The target is a ferritin/DPS domain-containing protein from Methanothermobacter sp.

Target sequence: MAKVAREMVERAGVNVDELLELLVNNAAAELTTYYYYTILRVNLIGLDGETIKEIAETARIEDRNHFEAIVPRIYELGGKLPESMVDFHNCSACPPASLPKEPTDIKTMLTVLVEAERCAVGGVHQHL

Starting minibinder sequence: DAEELIEEIFEDLKRVAENTKFFRKLQRKFEELVEEADDDDERRGARIMLAVIAFLITLRGPSFRRAIALAKALQRLEERDDDDDD

All structures and changes in binding described here are computational predictions, with no measurement to confirm them.

## Candidate 1: Ala69 to Asp

Ala69, in the binder's second helix, rests against target Ile55 and is mutated to Asp. The mutation is predicted to be neutral, and the starting design remains the parent sequence. Asp69 still touches Ile55. A carboxylate has little to offer a hydrocarbon side chain, so the position probably has enough room or solvent exposure to tolerate the charge.

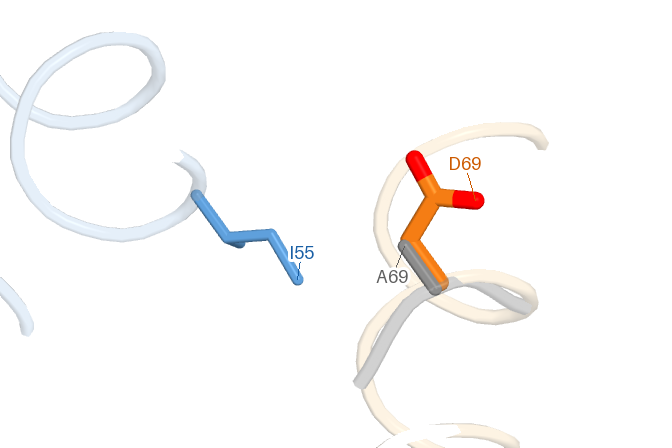
Binder Ala69 to Asp beside target Ile55, with the old side chain in gray, the new one in orange and the target residue in blue. Only one of the repeated predictions is pictured each time, with dashes for its possible hydrogen bonds; some don't hold up in repeat predictions, and the text doesn't count them.

## Candidate 2: Leu74 to Ile

Leu74 to Ile reshapes a helix 2 side chain that contacts target Lys107 and Leu110. Predicted binding is about the same, so Leu stays. Ile74 keeps both neighbors and adds target Thr111, while binder Glu8 loses its close fit against target Arg118. The two similarly sized hydrophobic residues appear to serve equally well here.

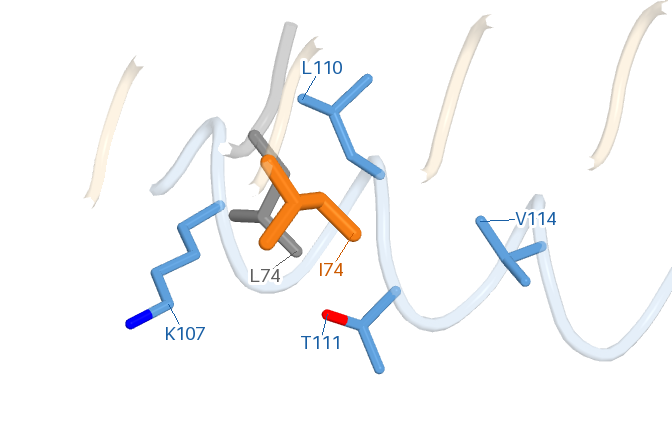
Binder Leu74 to Ile, with target Lys107, Leu110, Thr111 and Val114.

## Candidate 3: Val16 to Phe

In binder helix 1, Val16 to Phe enlarges a residue that lies against target Val121. There is no predicted gain or loss, and the parent sequence stands. Phe16 contacts the same valine, and binder Arg60 picks up target Ala120. The ring finds no additional partner, which may be why its extra bulk makes no difference.

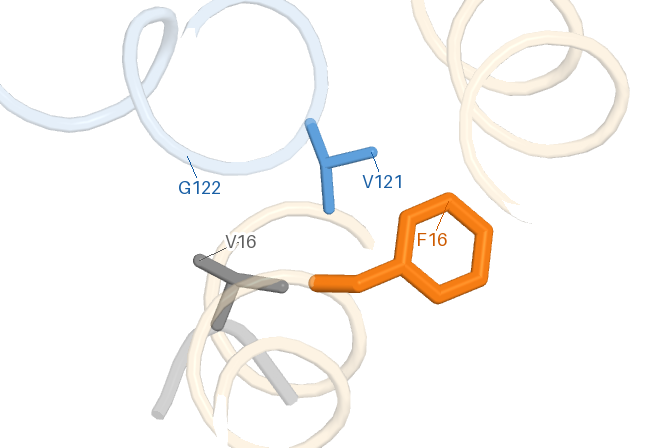
Binder Val16 to Phe near target Val121 and Gly122.

## Candidate 4: Asp41 to Ala and Leu56 to Met

Two helix 2 mutations come together: Asp41 to Ala, next to target Val4, and Leu56 to Met, next to target Leu22 and Leu23. The pair is predicted to be neutral and is not carried forward. Ala41 still meets Val4, now joined by binder Glu42, while Met56 leaves the leucines for target Val124. One hydrophobic contact may be replacing another, though the separate effects of the mutations are unknown.

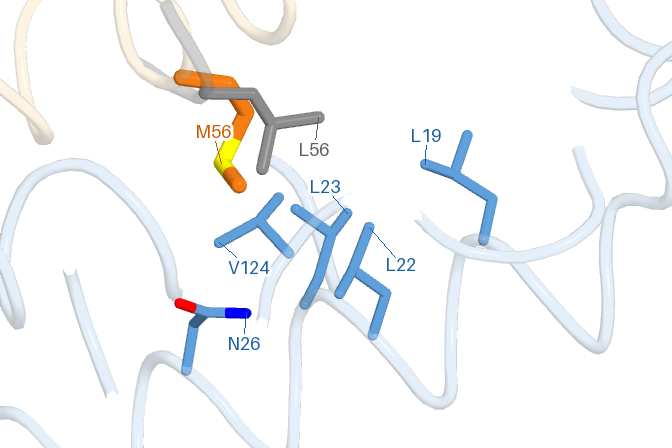
Binder Leu56 to Met among target Leu19, Leu22, Leu23, Asn26 and Val124.

## Candidate 5: Asp41 to Ser

Asp41 to Ser changes only the helix 2 residue beside target Val4. Predicted binding is essentially unchanged, and Asp is retained. Ser41 only grazes the valine, suggesting that neither this contact nor the negative charge contributes much.

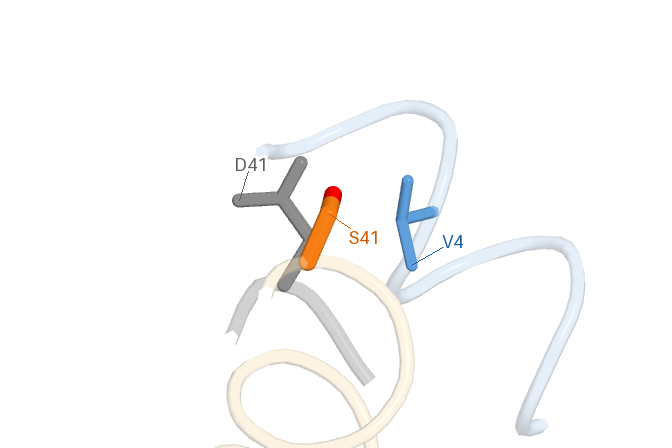
Binder Asp41 to Ser next to target Val4.

## Candidate 6: Pro62 to Asp

Binder Pro62 sits within helix 2 and makes only glancing contact with target Glu62. Mutating it to Asp gives a large predicted gain, and this candidate becomes the parent sequence.

Asp62 lies against target His66 and forms a hydrogen bond with it, despite the nearby negative charge of target Glu62. Its neighbors also engage more closely: binder Leu59 reaches target Asn26, binder Ser63 fits against target Glu117, and binder Arg66 hydrogen bonds to the backbone of target Ala59. The gain plausibly reflects both the new bond to His66 and the removal of a proline, which cannot donate the backbone hydrogen bond that a regular helix needs.

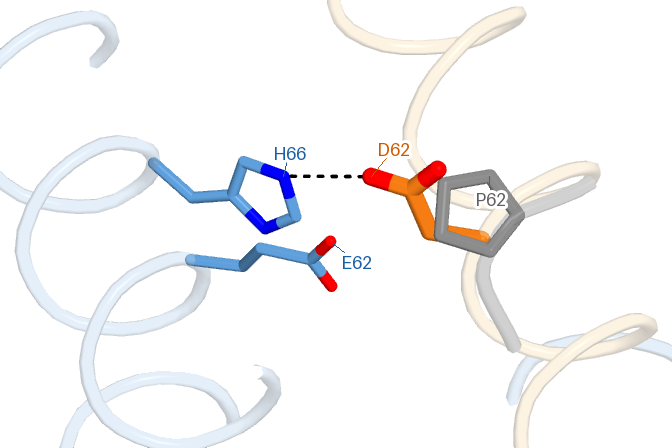
Binder Pro62 to Asp, with target Glu62 and His66.

## Candidate 7: Leu59 to Ile and Ala73 to Val

This candidate combines Leu59 to Ile and Ala73 to Val in helix 2. In the parent sequence, Leu59 touches target Asn26 and His66, and Ala73 touches target Ile52. Predicted binding is stronger, and both mutations join Asp62 in the new parent sequence.

Each position keeps its partners, with Ile59 adding target Glu30 and Val73 adding target Leu110. Binder Val16 also gains contact with target Val121, and binder Arg66 with target Tyr37, although binder Glu42 loses its salt bridge to target Arg11. The branched side chains probably fill the interface more closely, but neither can be credited alone.

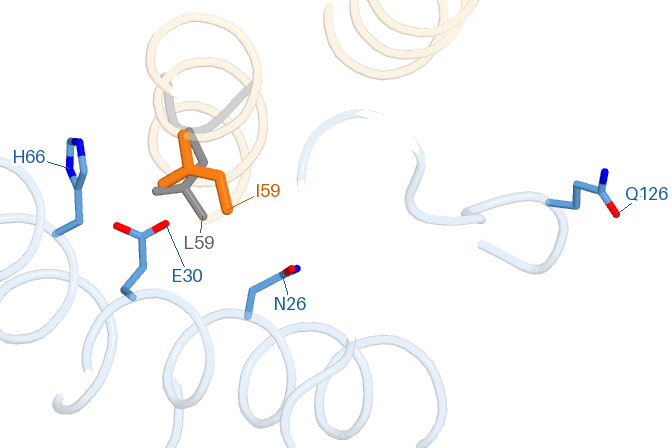
Binder Leu59 to Ile among target Asn26, Glu30, His66 and Gln126.

## Candidate 8: Phe55 to His

Phe55 to His alters a helix 2 ring that spans target Leu23, Asn26, Glu30, His66 and Ile70. The mutation is predicted to be deleterious and is dropped. His55 retains only His66 and Ile70, and binder Lys29 loses its hold on target Ala12. The smaller, more polar ring seems unable to cover the surface that Phe does.

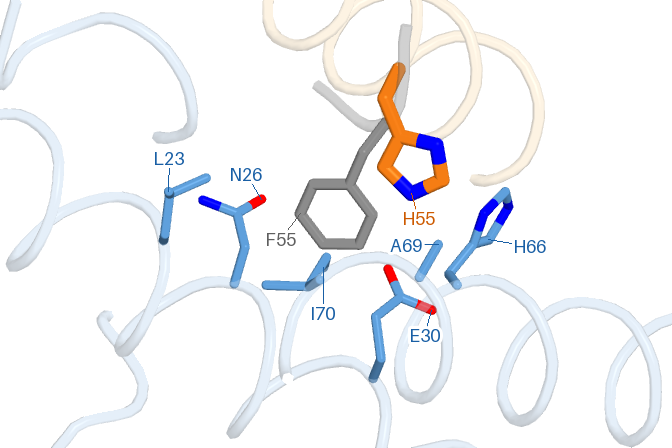
Binder Phe55 to His, with target Leu23, Asn26, Glu30, His66, Ala69 and Ile70.

## Candidate 9: Arg76 to Leu

Arg76, toward the end of binder helix 2, just brushes target Thr51 and is mutated to Leu. The result is a predicted loss, so Arg stays. Leu76 has no consistent target contact, while binder Glu42 regains its salt bridge to target Arg11 and binder Arg60 meets target Val124. These contacts do not explain the loss.

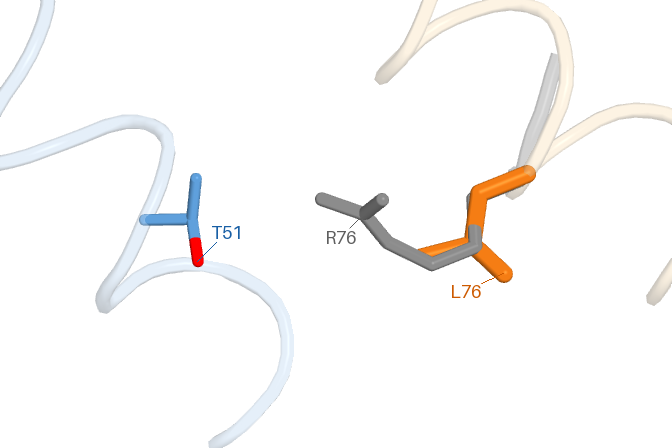
Binder Arg76 to Leu near target Thr51.

## Candidate 10: Asp62 to Asn and Ala71 to Ile

In helix 2, Asp62 to Asn removes the charge from the residue that hydrogen bonds to target His66, and Ala71 to Ile enlarges one that scarcely reaches target Val114. Predicted binding is much weaker, and neither mutation is kept.

Ile71 now sits against Val114, but Asn62 loses the hydrogen bond and only skims target Glu62 and His66. Binder Leu70 also parts from target Ile55. The lost bond is a likely cause, since an amide is a weaker acceptor than a carboxylate, but the bulk of Ile71 could contribute too.

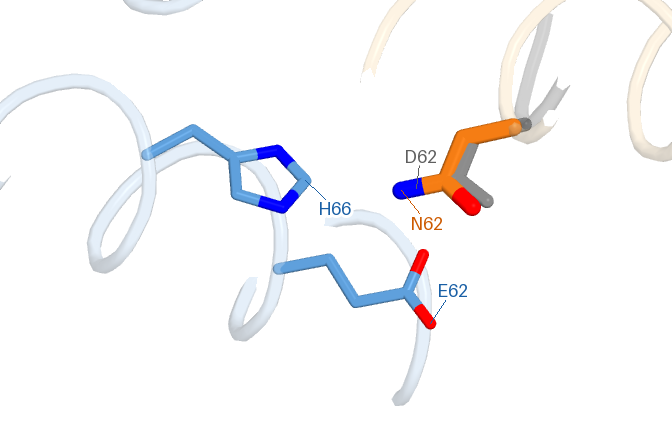
Binder Asp62 to Asn beside target Glu62 and His66.

## Candidate 11: Asp62 to Pro

Asp62 to Pro restores the starting residue in place of the binder's hydrogen bond partner for target His66, with Ile59 and Val73 still present. A large predicted loss follows, and the parent sequence keeps Asp. Pro62 has no bond to His66 and only marginal contact with target Glu62, and some helix 1 contacts disappear as well. This single reversion shows that the preference for Asp over Pro persists alongside the later mutations.

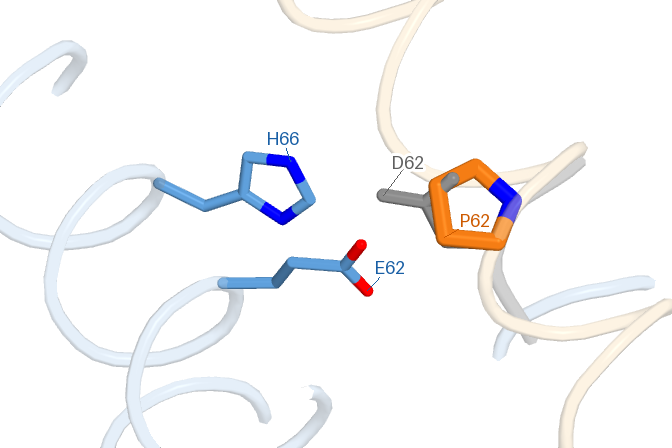
Binder Asp62 to Pro, with target Glu62 and His66.

## Candidate 12: Arg66 to Phe

Arg66 to Phe replaces a helix 2 residue that forms salt bridges with target Glu62, Asp63 and Glu117, hydrogen bonds to the backbone of target Ala59 and leans on target Tyr37. It is predicted to be deleterious and is not adopted. Phe66 touches target Thr58, Ala59, Glu62 and Glu117 but makes none of the polar bonds. The ring can occupy this acidic site, yet probably leaves its carboxylates without a compensating charge.

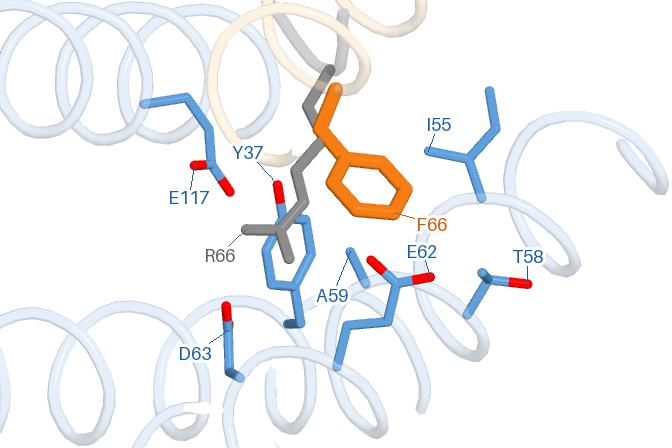
Binder Arg66 to Phe among target Tyr37, Thr58, Ala59, Glu62, Asp63 and Glu117.

## Candidate 13: Glu8 to Tyr and Glu42 to Leu

Glu8 to Tyr changes a helix 1 residue that forms a salt bridge with target Arg118, and Glu42 to Leu changes a helix 2 residue touching target Met8. Together they give weaker predicted binding, so both glutamates remain. Tyr8 lies against Arg118 without the charge pairing, and Leu42 leaves Met8 and hardly reaches target Arg11. Either lost interaction could account for the result.

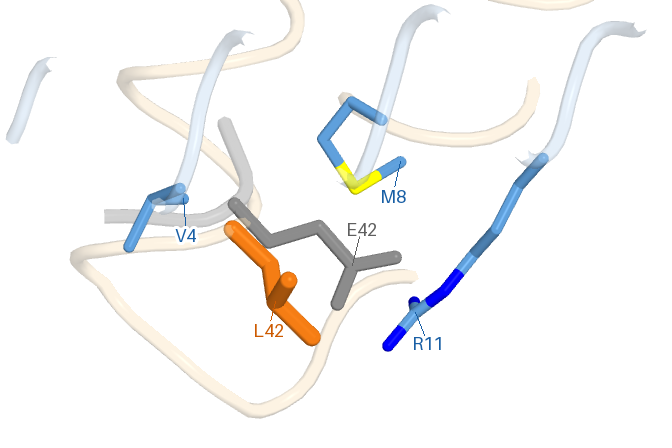
Binder Glu42 to Leu near target Val4, Met8 and Arg11.

## Candidate 14: Ser63 to Arg and Leu74 to Glu

Ser63 to Arg and Leu74 to Glu add charges to helix 2, where Ser63 hydrogen bonds to target Glu117 and Leu74 contacts target Lys107. The combination is predicted to be deleterious, and the parent sequence is unchanged.

Arg63 forms salt bridges with target Glu30 and Glu117 and bonds to the backbone of target Ala29. Glu74 shifts to target Leu110 and Thr111, hydrogen bonding to the latter. Meanwhile, binder Ala51, Val52 and Phe55 lose contact with target Arg73, Leu19 and Leu23, respectively. The new polar bonds may not repay that looser fit or the cost of stripping water from charged groups, and neither mutation can be singled out.

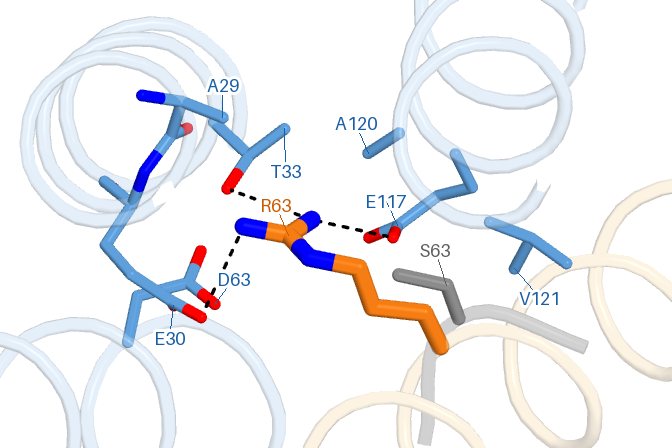
Binder Ser63 to Arg, with target Ala29, Glu30, Glu117 and Ala120.

## Candidate 15: Phe55 to Asp

Phe55 to Asp puts a short acid where the binder's ring meets target Leu23, Asn26, Glu30, His66 and Ile70. This brings a predicted loss, and Phe is retained. Asp55 gives up all those contacts and only grazes target Ala69. Binder Ile59 gains target Ile70 but loses Asn26. As with His, the replacement is probably too small and polar for this patch.

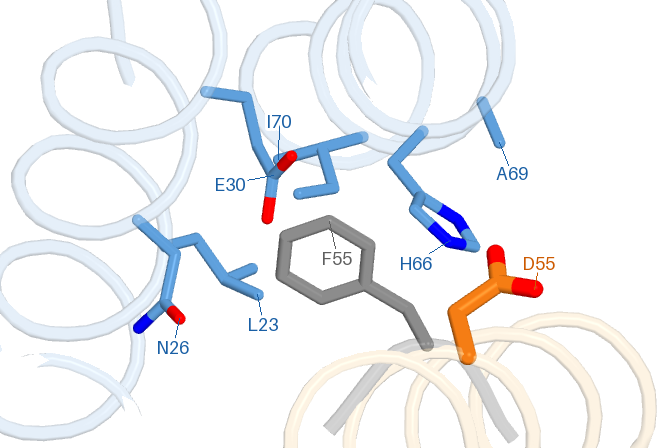
Binder Phe55 to Asp among target Leu23, Asn26, Glu30, His66, Ala69 and Ile70.

## Candidate 16: Ile48 to Lys

Ile48, early in binder helix 2, rests on target Glu76 and Leu77 and is mutated to Lys. Predicted binding weakens, so the mutation is set aside. Lys48 forms a salt bridge with Glu76, but loses Leu77 and sits close to the positive charge of target Arg73. Repulsion and the missing hydrophobic contact likely outweigh the new ion pair.

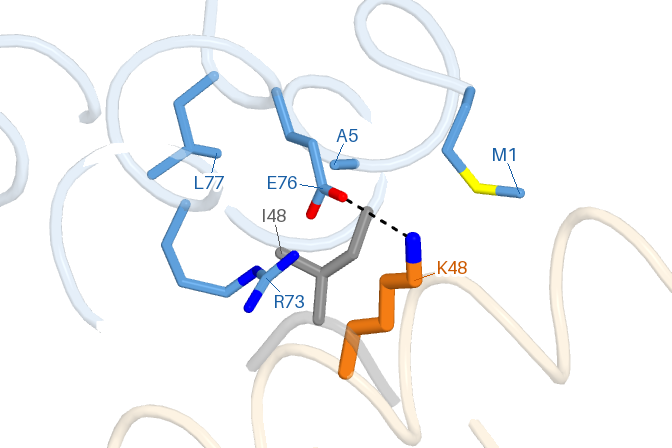
Binder Ile48 to Lys, with target Met1, Ala5, Arg73, Glu76 and Leu77.

## Candidate 17: Val52 to Asn

Val52 to Asn places an amide at a helix 2 position that contacts target Leu19, Leu23 and Arg73. It is predicted to be strongly deleterious, and Val stays. Asn52 keeps only Arg73, while binder Ile48 loses target Leu77 and binder Ala51 loses Arg73. The leucine side chains offer an amide no hydrogen bonds, which probably loosens this whole stretch of the interface.

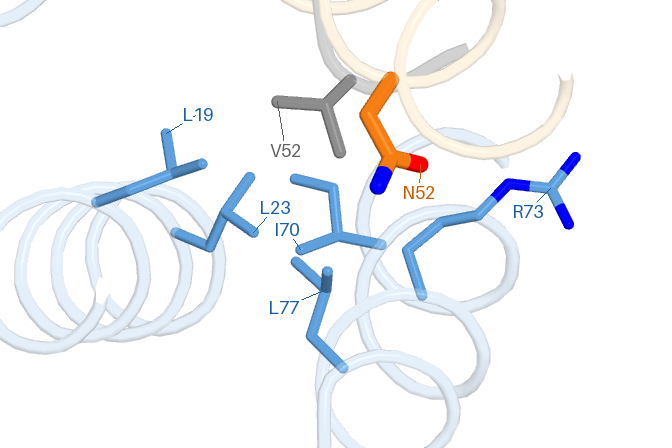
Binder Val52 to Asn among target Leu19, Leu23, Ile70, Arg73 and Leu77.

## Candidate 18: Arg60 to His and Arg66 to Met

Arg60 to His and Arg66 to Met replace two helix 2 arginines. The first hydrogen bonds to target His125, and the second engages target Tyr37, Ala59, Glu62, Asp63 and Glu117. The candidate shows a predicted loss and is not carried forward.

His60 touches target Val121 instead of His125. Met66 stays against Ala59 and Glu117 but has no salt bridges or backbone hydrogen bond. As with Phe66, this suggests that the site needs a positive charge, although His60 may share responsibility.

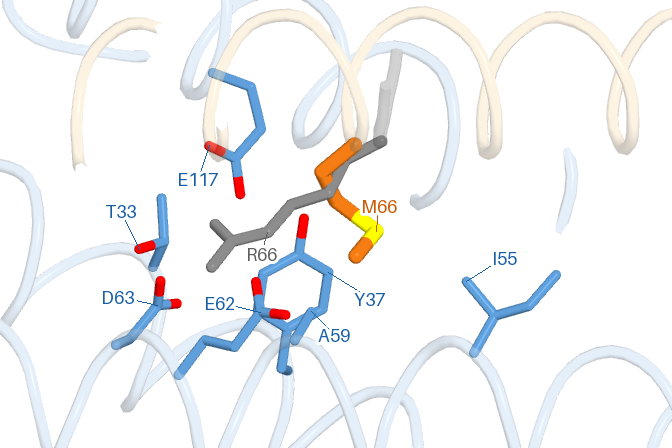
Binder Arg66 to Met, with target Tyr37, Ala59, Glu62, Asp63 and Glu117.

## Candidate 19: Leu5 to Phe and Phe55 to Glu

Leu5 to Phe changes a helix 1 contact with target Val114, and Phe55 to Glu changes the helix 2 ring covering target Leu23, Asn26, Glu30, His66 and Ile70. Predicted binding is weaker, and the parent sequence stands. Phe5 makes no lasting target contact, and Glu55 trades the entire patch for a salt bridge with target Arg73. Lost coverage at position 55 would fit the His and Asp results, but the mutation at position 5 may also matter.

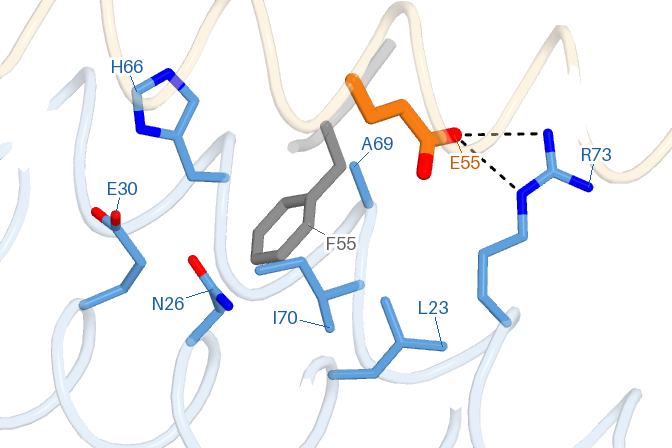
Binder Phe55 to Glu near target Leu23, Asn26, Glu30, His66, Ile70 and Arg73.

## The resulting design

Candidate 7 is the best overall, carrying Leu59 to Ile, Pro62 to Asp and Ala73 to Val. Its predicted binding is much stronger than that of the starting design, and its interface is modelled with confidence.

Final sequence: DAEELIEEIFEDLKRVAENTKFFRKLQRKFEELVEEADDDDERRGARIMLAVIAFLITIRGDSFRRAIALAKVLQRLEERDDDDDD

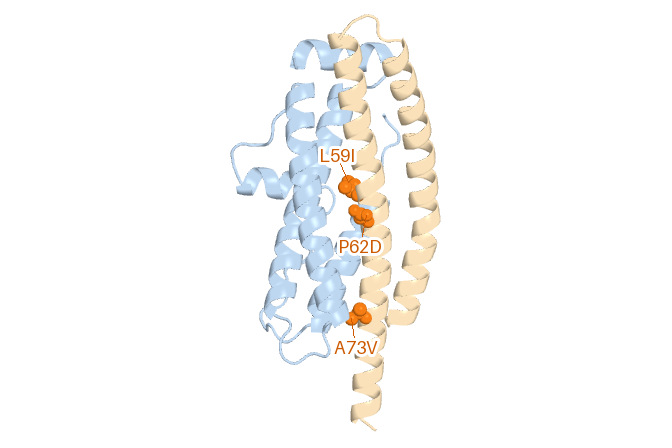
The final complex, with the target in pale blue, the binder in pale orange and the side chains that differ from the start as orange spheres.

## What the target wants from a binder

The predictions favor an interface carried mainly by binder helix 2, with a hydrophobic stretch followed by a polar center. The hydrophobic stretch prefers Ile48 against target Leu77, Val52 against target Leu19 and Leu23, and a large nonpolar ring at position 55. At the center, the predictions favor Asp62 bonded to target His66 and Arg66 paired with target Glu62, Asp63 and Glu117. The branched residues Ile59 and Val73 are favored as a pair. Helix 1 adds salt bridges from Glu8 and Asp12 to target Arg118, though their individual value is untested.

Binder positions 16, 41 and 69 tolerate the substitutions tried without a predicted gain, as does position 74 with Ile. The predictions argue against proline at 62, polar or charged residues at 48, 52 and 55, and hydrophobic replacements for Arg66 or Arg76. They also discourage trading hydrophobic contact for a new salt bridge: the candidates carrying Lys48, Glu55 or Arg63 each form new ion pairs, yet all have weaker predicted binding.